The binder covers a surface of helices and neighbouring loops, where hydrophobic side chains lie among charged ones, on a limonene-1,2-epoxide hydrolase domain-containing protein from Pseudomonadota. All structures and effects on binding here are computed, not measured in a laboratory.

Target sequence: MTKQEEIVLNFIGAYGKSWPADLAAALEPLAEDAYYQIVVPTIPPVVGRDRILAEHELMKQKVLDQRHDMKSWGSHGNTVFTERVDWSLRNGKWSPVPLVAVFDLNDDGQIVAWREYLDLVHISKSHGLTVDQMIESLDLDLNSASA

Starting three-helix binder: SKTAKRALRKLKDMLENHKTLTDDFKKTLKELIAKLEKIAKKEEITEEDAFTIHLAVVFLFYFSN

Predicted complex (target, then binder):
């Protein structure tokens, strides 16, 4: 296991243990100007540790607990890839979200980018929505590259 | 912006038709609505306004049912 892989795996573990009580401490490995994107490419990214914390504090109001089942990981230099199934407790029910997350580190070992790839069809169904309802809720124009 | 106006309409609908809303959830929803109402009146938005719109979109992503 590389140093970079260890940093990211420890971050994911600490993040899961901190839910929901102490996310600010769990996010300390992020650089101050870190980049976070919860759904690539559909939801725009957030830049800044404080803004990432604000987004996560919002999620706590619906997601009361989390569990992260690590499946596999690998790295190339300062880029770390993780494949997980993340379980979220919402509306009294544990729901799985399979995902791949990609992390970039700087030379000081801080996380400077954190972006997640997952399936909106699966998420729509877990929220009790059709795909069309999810697209409408997010105000998505999947054909609008020029907008 | 169009995104702010659409998000505002959807958040208001959620508040009016809520089924299982906690007090904390209602407070957050009302705060986002109030901020978006101000943003929807603006011709130009700030970077902070753009972040507020982003939070509203994420809120709708997590809480639309």

Each step mutates the reference, the best binder so far.

The first step changes F to Q at position 25, in helix 2, where F grazes target Q61. Predicted affinity rises sharply, and this becomes the reference. Q25 hydrogen-bonds to that residue's backbone, probably anchoring the helix as a phenyl ring cannot.

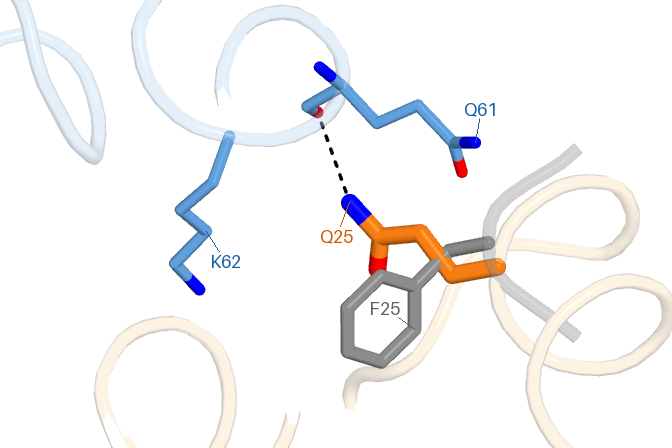
F to Q at position 25 near target Q61 and K62, with the old side chain gray, the new orange and the target blue. Here and below, any dashes link polar atoms that lie close in one sampled model; some don't hold up in repeat predictions, and the text doesn't count them.

Next come K to Y at position 10, E to Q at 47, Y to Q at 62 and F to I at 63. The old residues pair with target E136 and R51 and pack around target K62. The variant's computed affinity comes out far behind the reference. No reliable pose emerges, and no single mutation can be blamed.

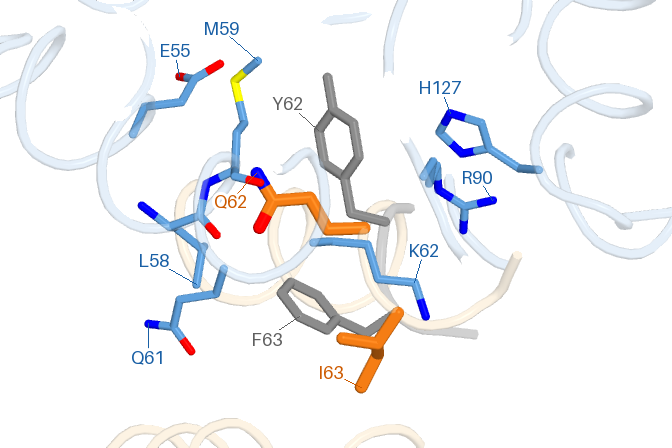
Y to Q at 62 and F to I at 63, overlaid on the reference pose near target M59 and K62.

K to S at position 10, in helix 1, replaces a residue that packs on target E136 and L140, with a salt bridge and hydrogen bond to E136. Predicted binding is severely compromised. Serine only brushes target S137, apparently too short to substitute.

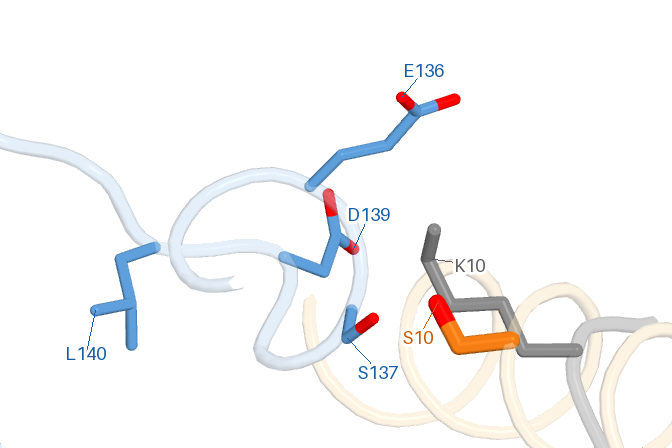
K to S at position 10, near target E136 and S137.

The next step combines T to I at position 3, K to R at 10, E to L at 47 and N to K at 65. T3 grazes target L140, K10 and E47 form salt bridges, and N65 hydrogen-bonds to target K62, R90 and G128. Modelled affinity falls steeply. Without a dependable pose, the cause stays open.

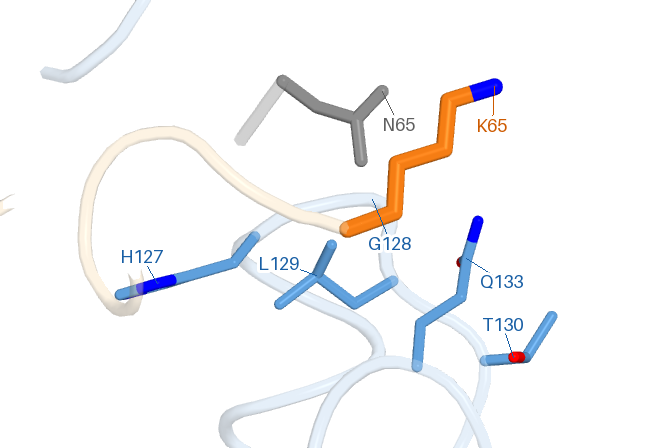
N to K at position 65, overlaid on the reference pose near target H127 and G128.

T to V at position 3 comes with L to F at 55, F to Y at 59 and F to T at 61. T3 is peripheral, L55 and F59 rest on target L58, and F61 meets target I123, H127 and M134. Predicted affinity trails far behind, with no trustworthy pose. Losing the ring at 61 from a hydrophobic patch is one possible cause.

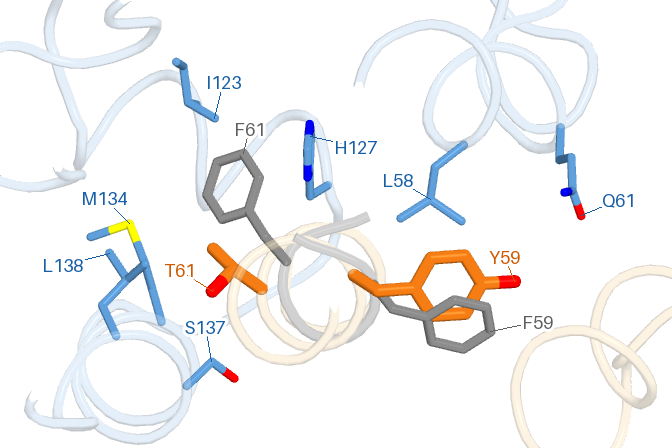
F to T at 61 and F to Y at 59, overlaid on the reference pose near target L58, I123 and M134.

F to Q at position 63, in helix 3, replaces a ring lying on target L58, Q61 and K62. Expected binding is badly compromised. Glutamine hydrogen-bonds to the L58 backbone, which seems poor compensation for the lost packing.

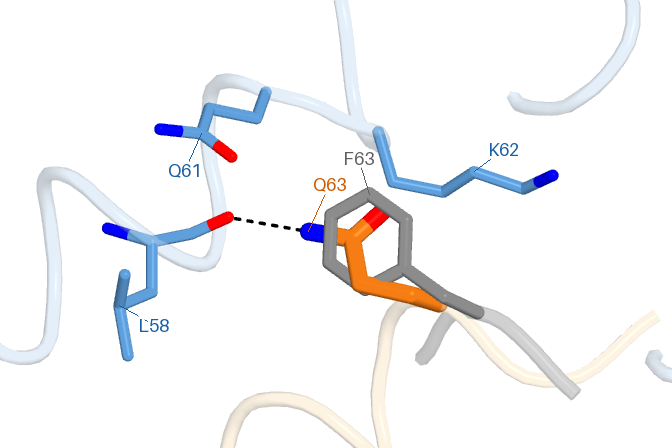
F to Q at position 63, near target L58, Q61 and K62.

A to K at position 50, in helix 3, alters a residue with no steady target contact. Predicted affinity rises, making this the reference. Lysine reaches target S144 and binder F61 picks up target S124, possibly broadening the interface, though some polar contacts disappear.

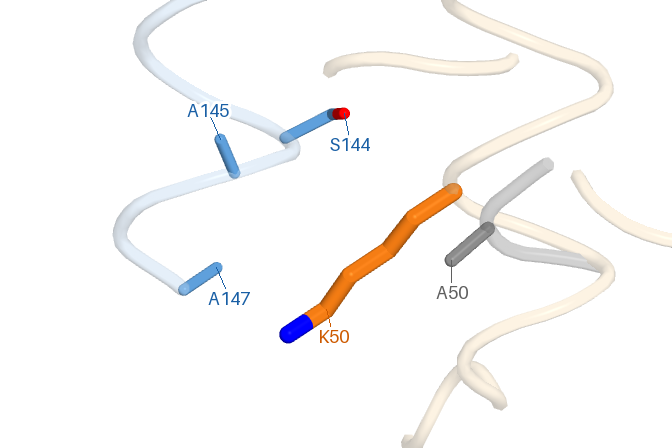
A to K at position 50, near target S144.

Y to F at position 62 removes the hydroxyl from a ring packed on target M59, K62, V63 and H127. Computed affinity comes out about even, and the reference stays. The packing persists and a backbone hydrogen bond to target R90 returns, suggesting the hydroxyl is dispensable.

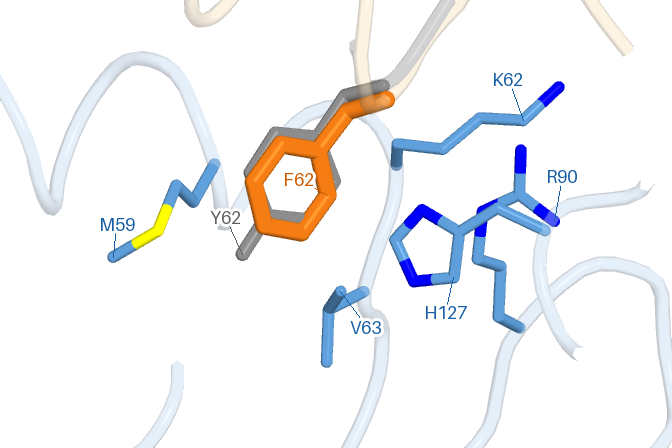
Y to F at position 62, near target M59, V63 and H127.

The same Y to F at position 62 now joins T to K at 3, H to Q at 18 and S to M at 64. T3 packs on target L140 and S144, H18 has no steady contact, and S64, in the tail, grazes target L129. Predicted binding is improved, and all four mutations enter the reference. M64 packs on target L129 and S137 and bonds to target R90 through its backbone, while F62 meets target I38 and M59. The added nonpolar contact may help, but no mutation can claim the gain alone. Binder K10 loses its salt bridge and K50 its packing.

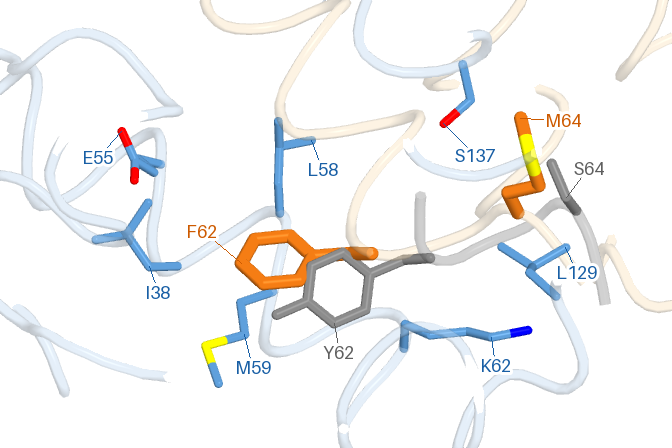
Y to F at 62 and S to M at 64, near target I38, M59, L129 and S137.

F to R at position 51 replaces a helix 3 ring resting on target V46, R51 and A54. Modelled affinity plunges, and no reliable pose remains. The mutation likely sacrifices nonpolar packing and sets a positive charge against the target's arginine.

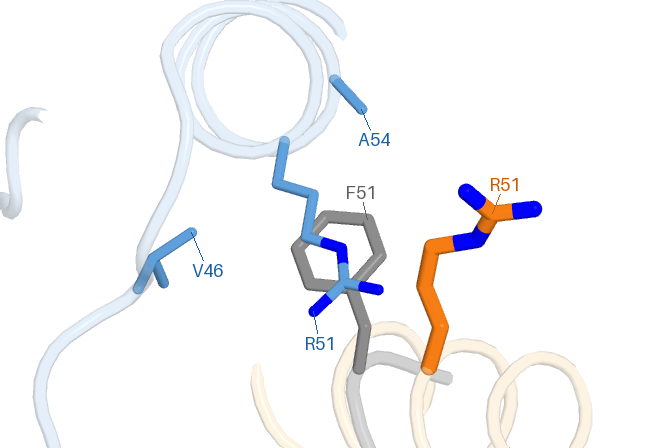
F to R at position 51, near target V46, R51 and A54.

F to W at position 63 enlarges the ring on target L58, Q61 and K62. Predicted affinity comes out far behind. Tryptophan keeps the latter two contacts but, like glutamine, trades packing on L58 for a hydrogen bond to its backbone. The site seems to need phenylalanine's particular fit.

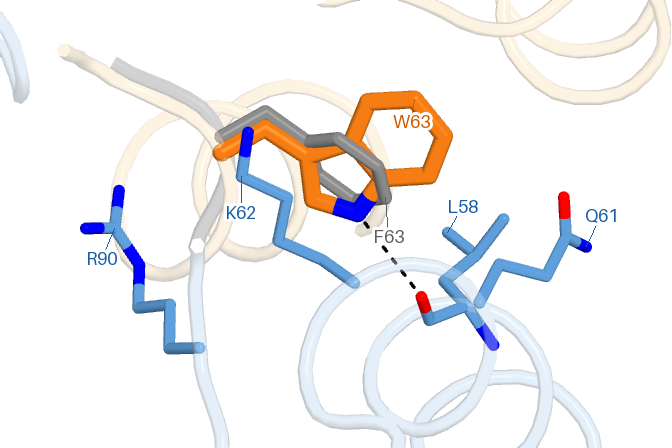
F to W at position 63, near target L58, Q61 and K62.

L to Y at position 55 changes a helix 3 residue packed on target E55 and L58. Expected binding is compromised. Tyrosine shifts to target A54 and L58, and binder T28 loses its hydrogen bond to target Q61, perhaps because the bulk nudges the helices.

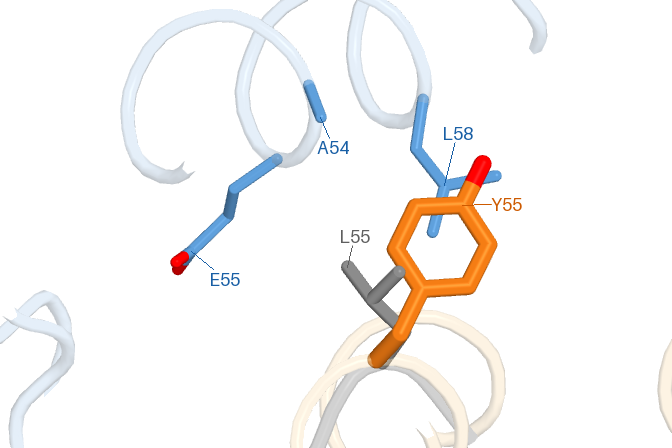
L to Y at position 55, near target A54, E55 and L58.

Another step makes R to G at position 6, L to N at 55, F to E at 63 and N to Q at 65. R6 pairs with target D139, L55 and F63 cover target L58, and N65 hydrogen-bonds to target N91 and H127. Computed affinity drops heavily, leaving no credible pose. Losing F63 could suffice, though it is not isolated here.

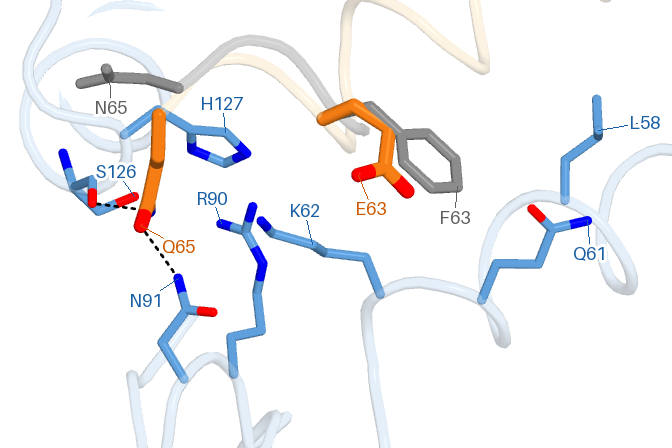
N to Q at 65 and F to E at 63, near target L58, K62, N91 and H127.

H to N at position 54 accompanies F to T at 59, L to F at 60 and F to W at 62. H54 packs on target V46 and hydrogen-bonds to target E55, F59 and L60 make glancing contacts, and F62 sits on target I38 and M59. Predicted affinity lands far behind. N54 has no steady contact, W62 trades target I38 for V63, and binder F51 leaves target V46 and A54. Any of these might contribute.

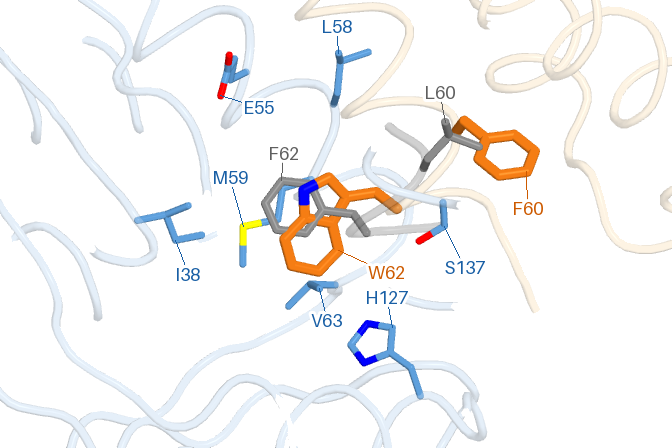
F to W at 62 and L to F at 60, near target I38, M59 and S137.

L to P at position 60 alters a residue that skims target S137. Modelled binding is essentially unaltered, so leucine stays. Proline packs on S137, and its usual disruption of helices may matter less near the end of helix 3.

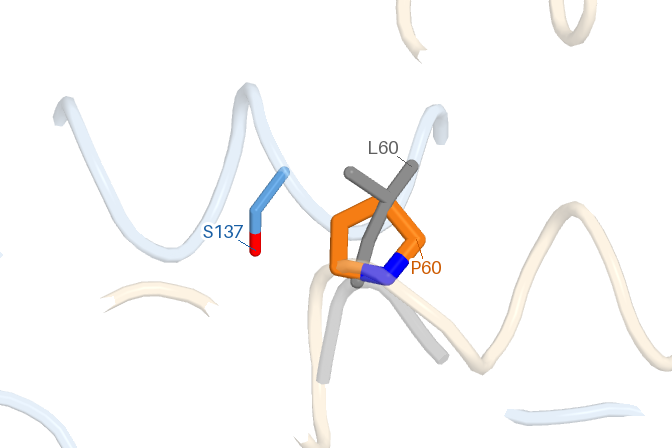
L to P at position 60, near target S137.

E to Q at position 47 is grouped with F to L at 51, L to M at 55 and F to Y at 62. E47 grazes target R51, and the others pack along the target helix from R51 to M59. Predicted affinity falls sharply. M55 and Y62 still pack, but L51 loses target V46 and A54, and binder E48 loses its salt bridge to target R51. A loosened grip there is a plausible but unproven cause.

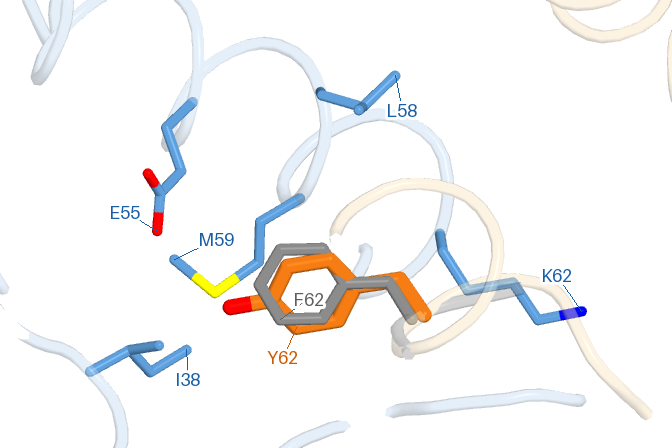
F to Y at position 62, near target I38, M59 and K62.

D to Y at position 24 comes with V to A at 58, L to F at 60 and F to L at 62. D24 and L60 make only light contact, V58 rests on target E55, and F62 on target I38 and M59. Computed affinity comes out far behind, without a dependable pose. Shrinking the side chains at 58 and 62 may leave gaps.

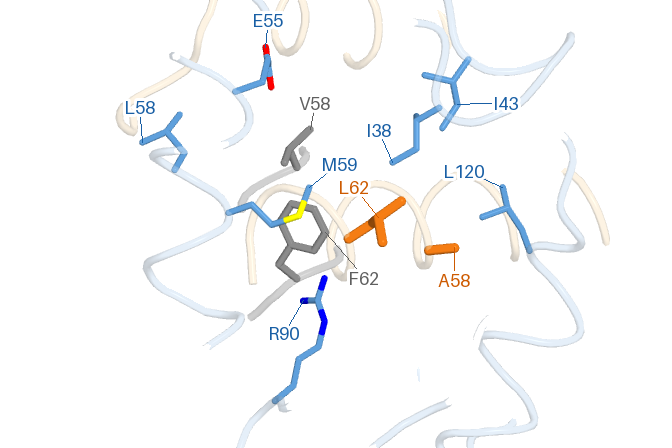
F to L at 62 and V to A at 58, near target I38, E55 and M59.

L to S at position 55 shortens the side chain on target E55 and L58. Predicted binding is about unaltered, and the reference stands. Serine scarcely reaches L58, so this position appears to tolerate lost packing better than tyrosine's bulk.

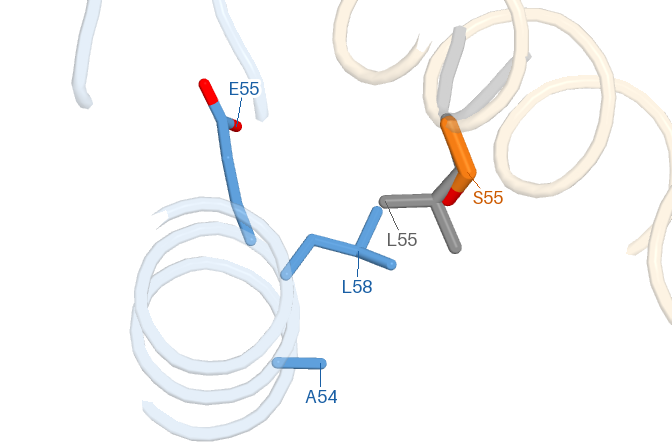
L to S at position 55, near target A54, E55 and L58.

The best design carries Q25, K50, K3, Q18, F62 and M64. It is predicted to bind far better than the start, with a confidently modelled interface.

Final sequence: SKKAKRALRKLKDMLENQKTLTDDQKKTLKELIAKLEKIAKKEEITEEDKFTIHLAVVFLFFFMN

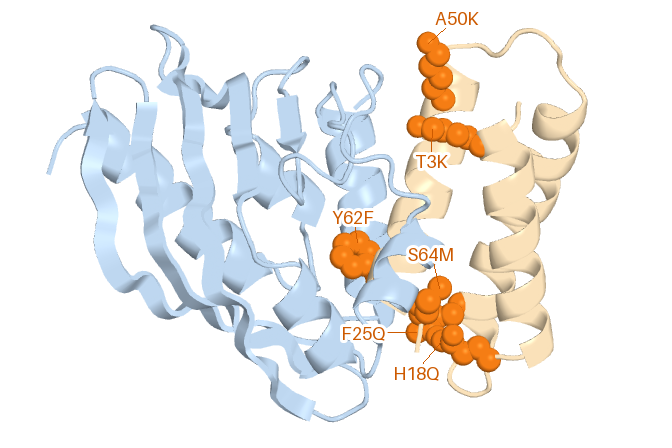
The final complex, with the target pale blue, the binder pale orange and side chains that differ from the start as orange spheres.

The predictions favor a binder with an aromatic face on helix 3: F51 on target V46, R51 and A54, F63 on target L58, Q61 and K62, and F or Y at 62 on target M59. Binder F61 covers a hydrophobic patch including target V39, I43, L120, I123, M134 and L138, though it is never tested alone.

Around that face, they favor glutamine at 25 for the backbone of target Q61, lysine at 10 for target E136, and lysine over alanine at 50. Binder R6, E48, H54 and M64 add contacts whose separate worth is unknown. Positions 55 and 60 accept serine and proline, respectively, without predicted gain. The mutations to avoid are those that put serine at 10, arginine at 51, tyrosine at 55, or glutamine or tryptophan at 63.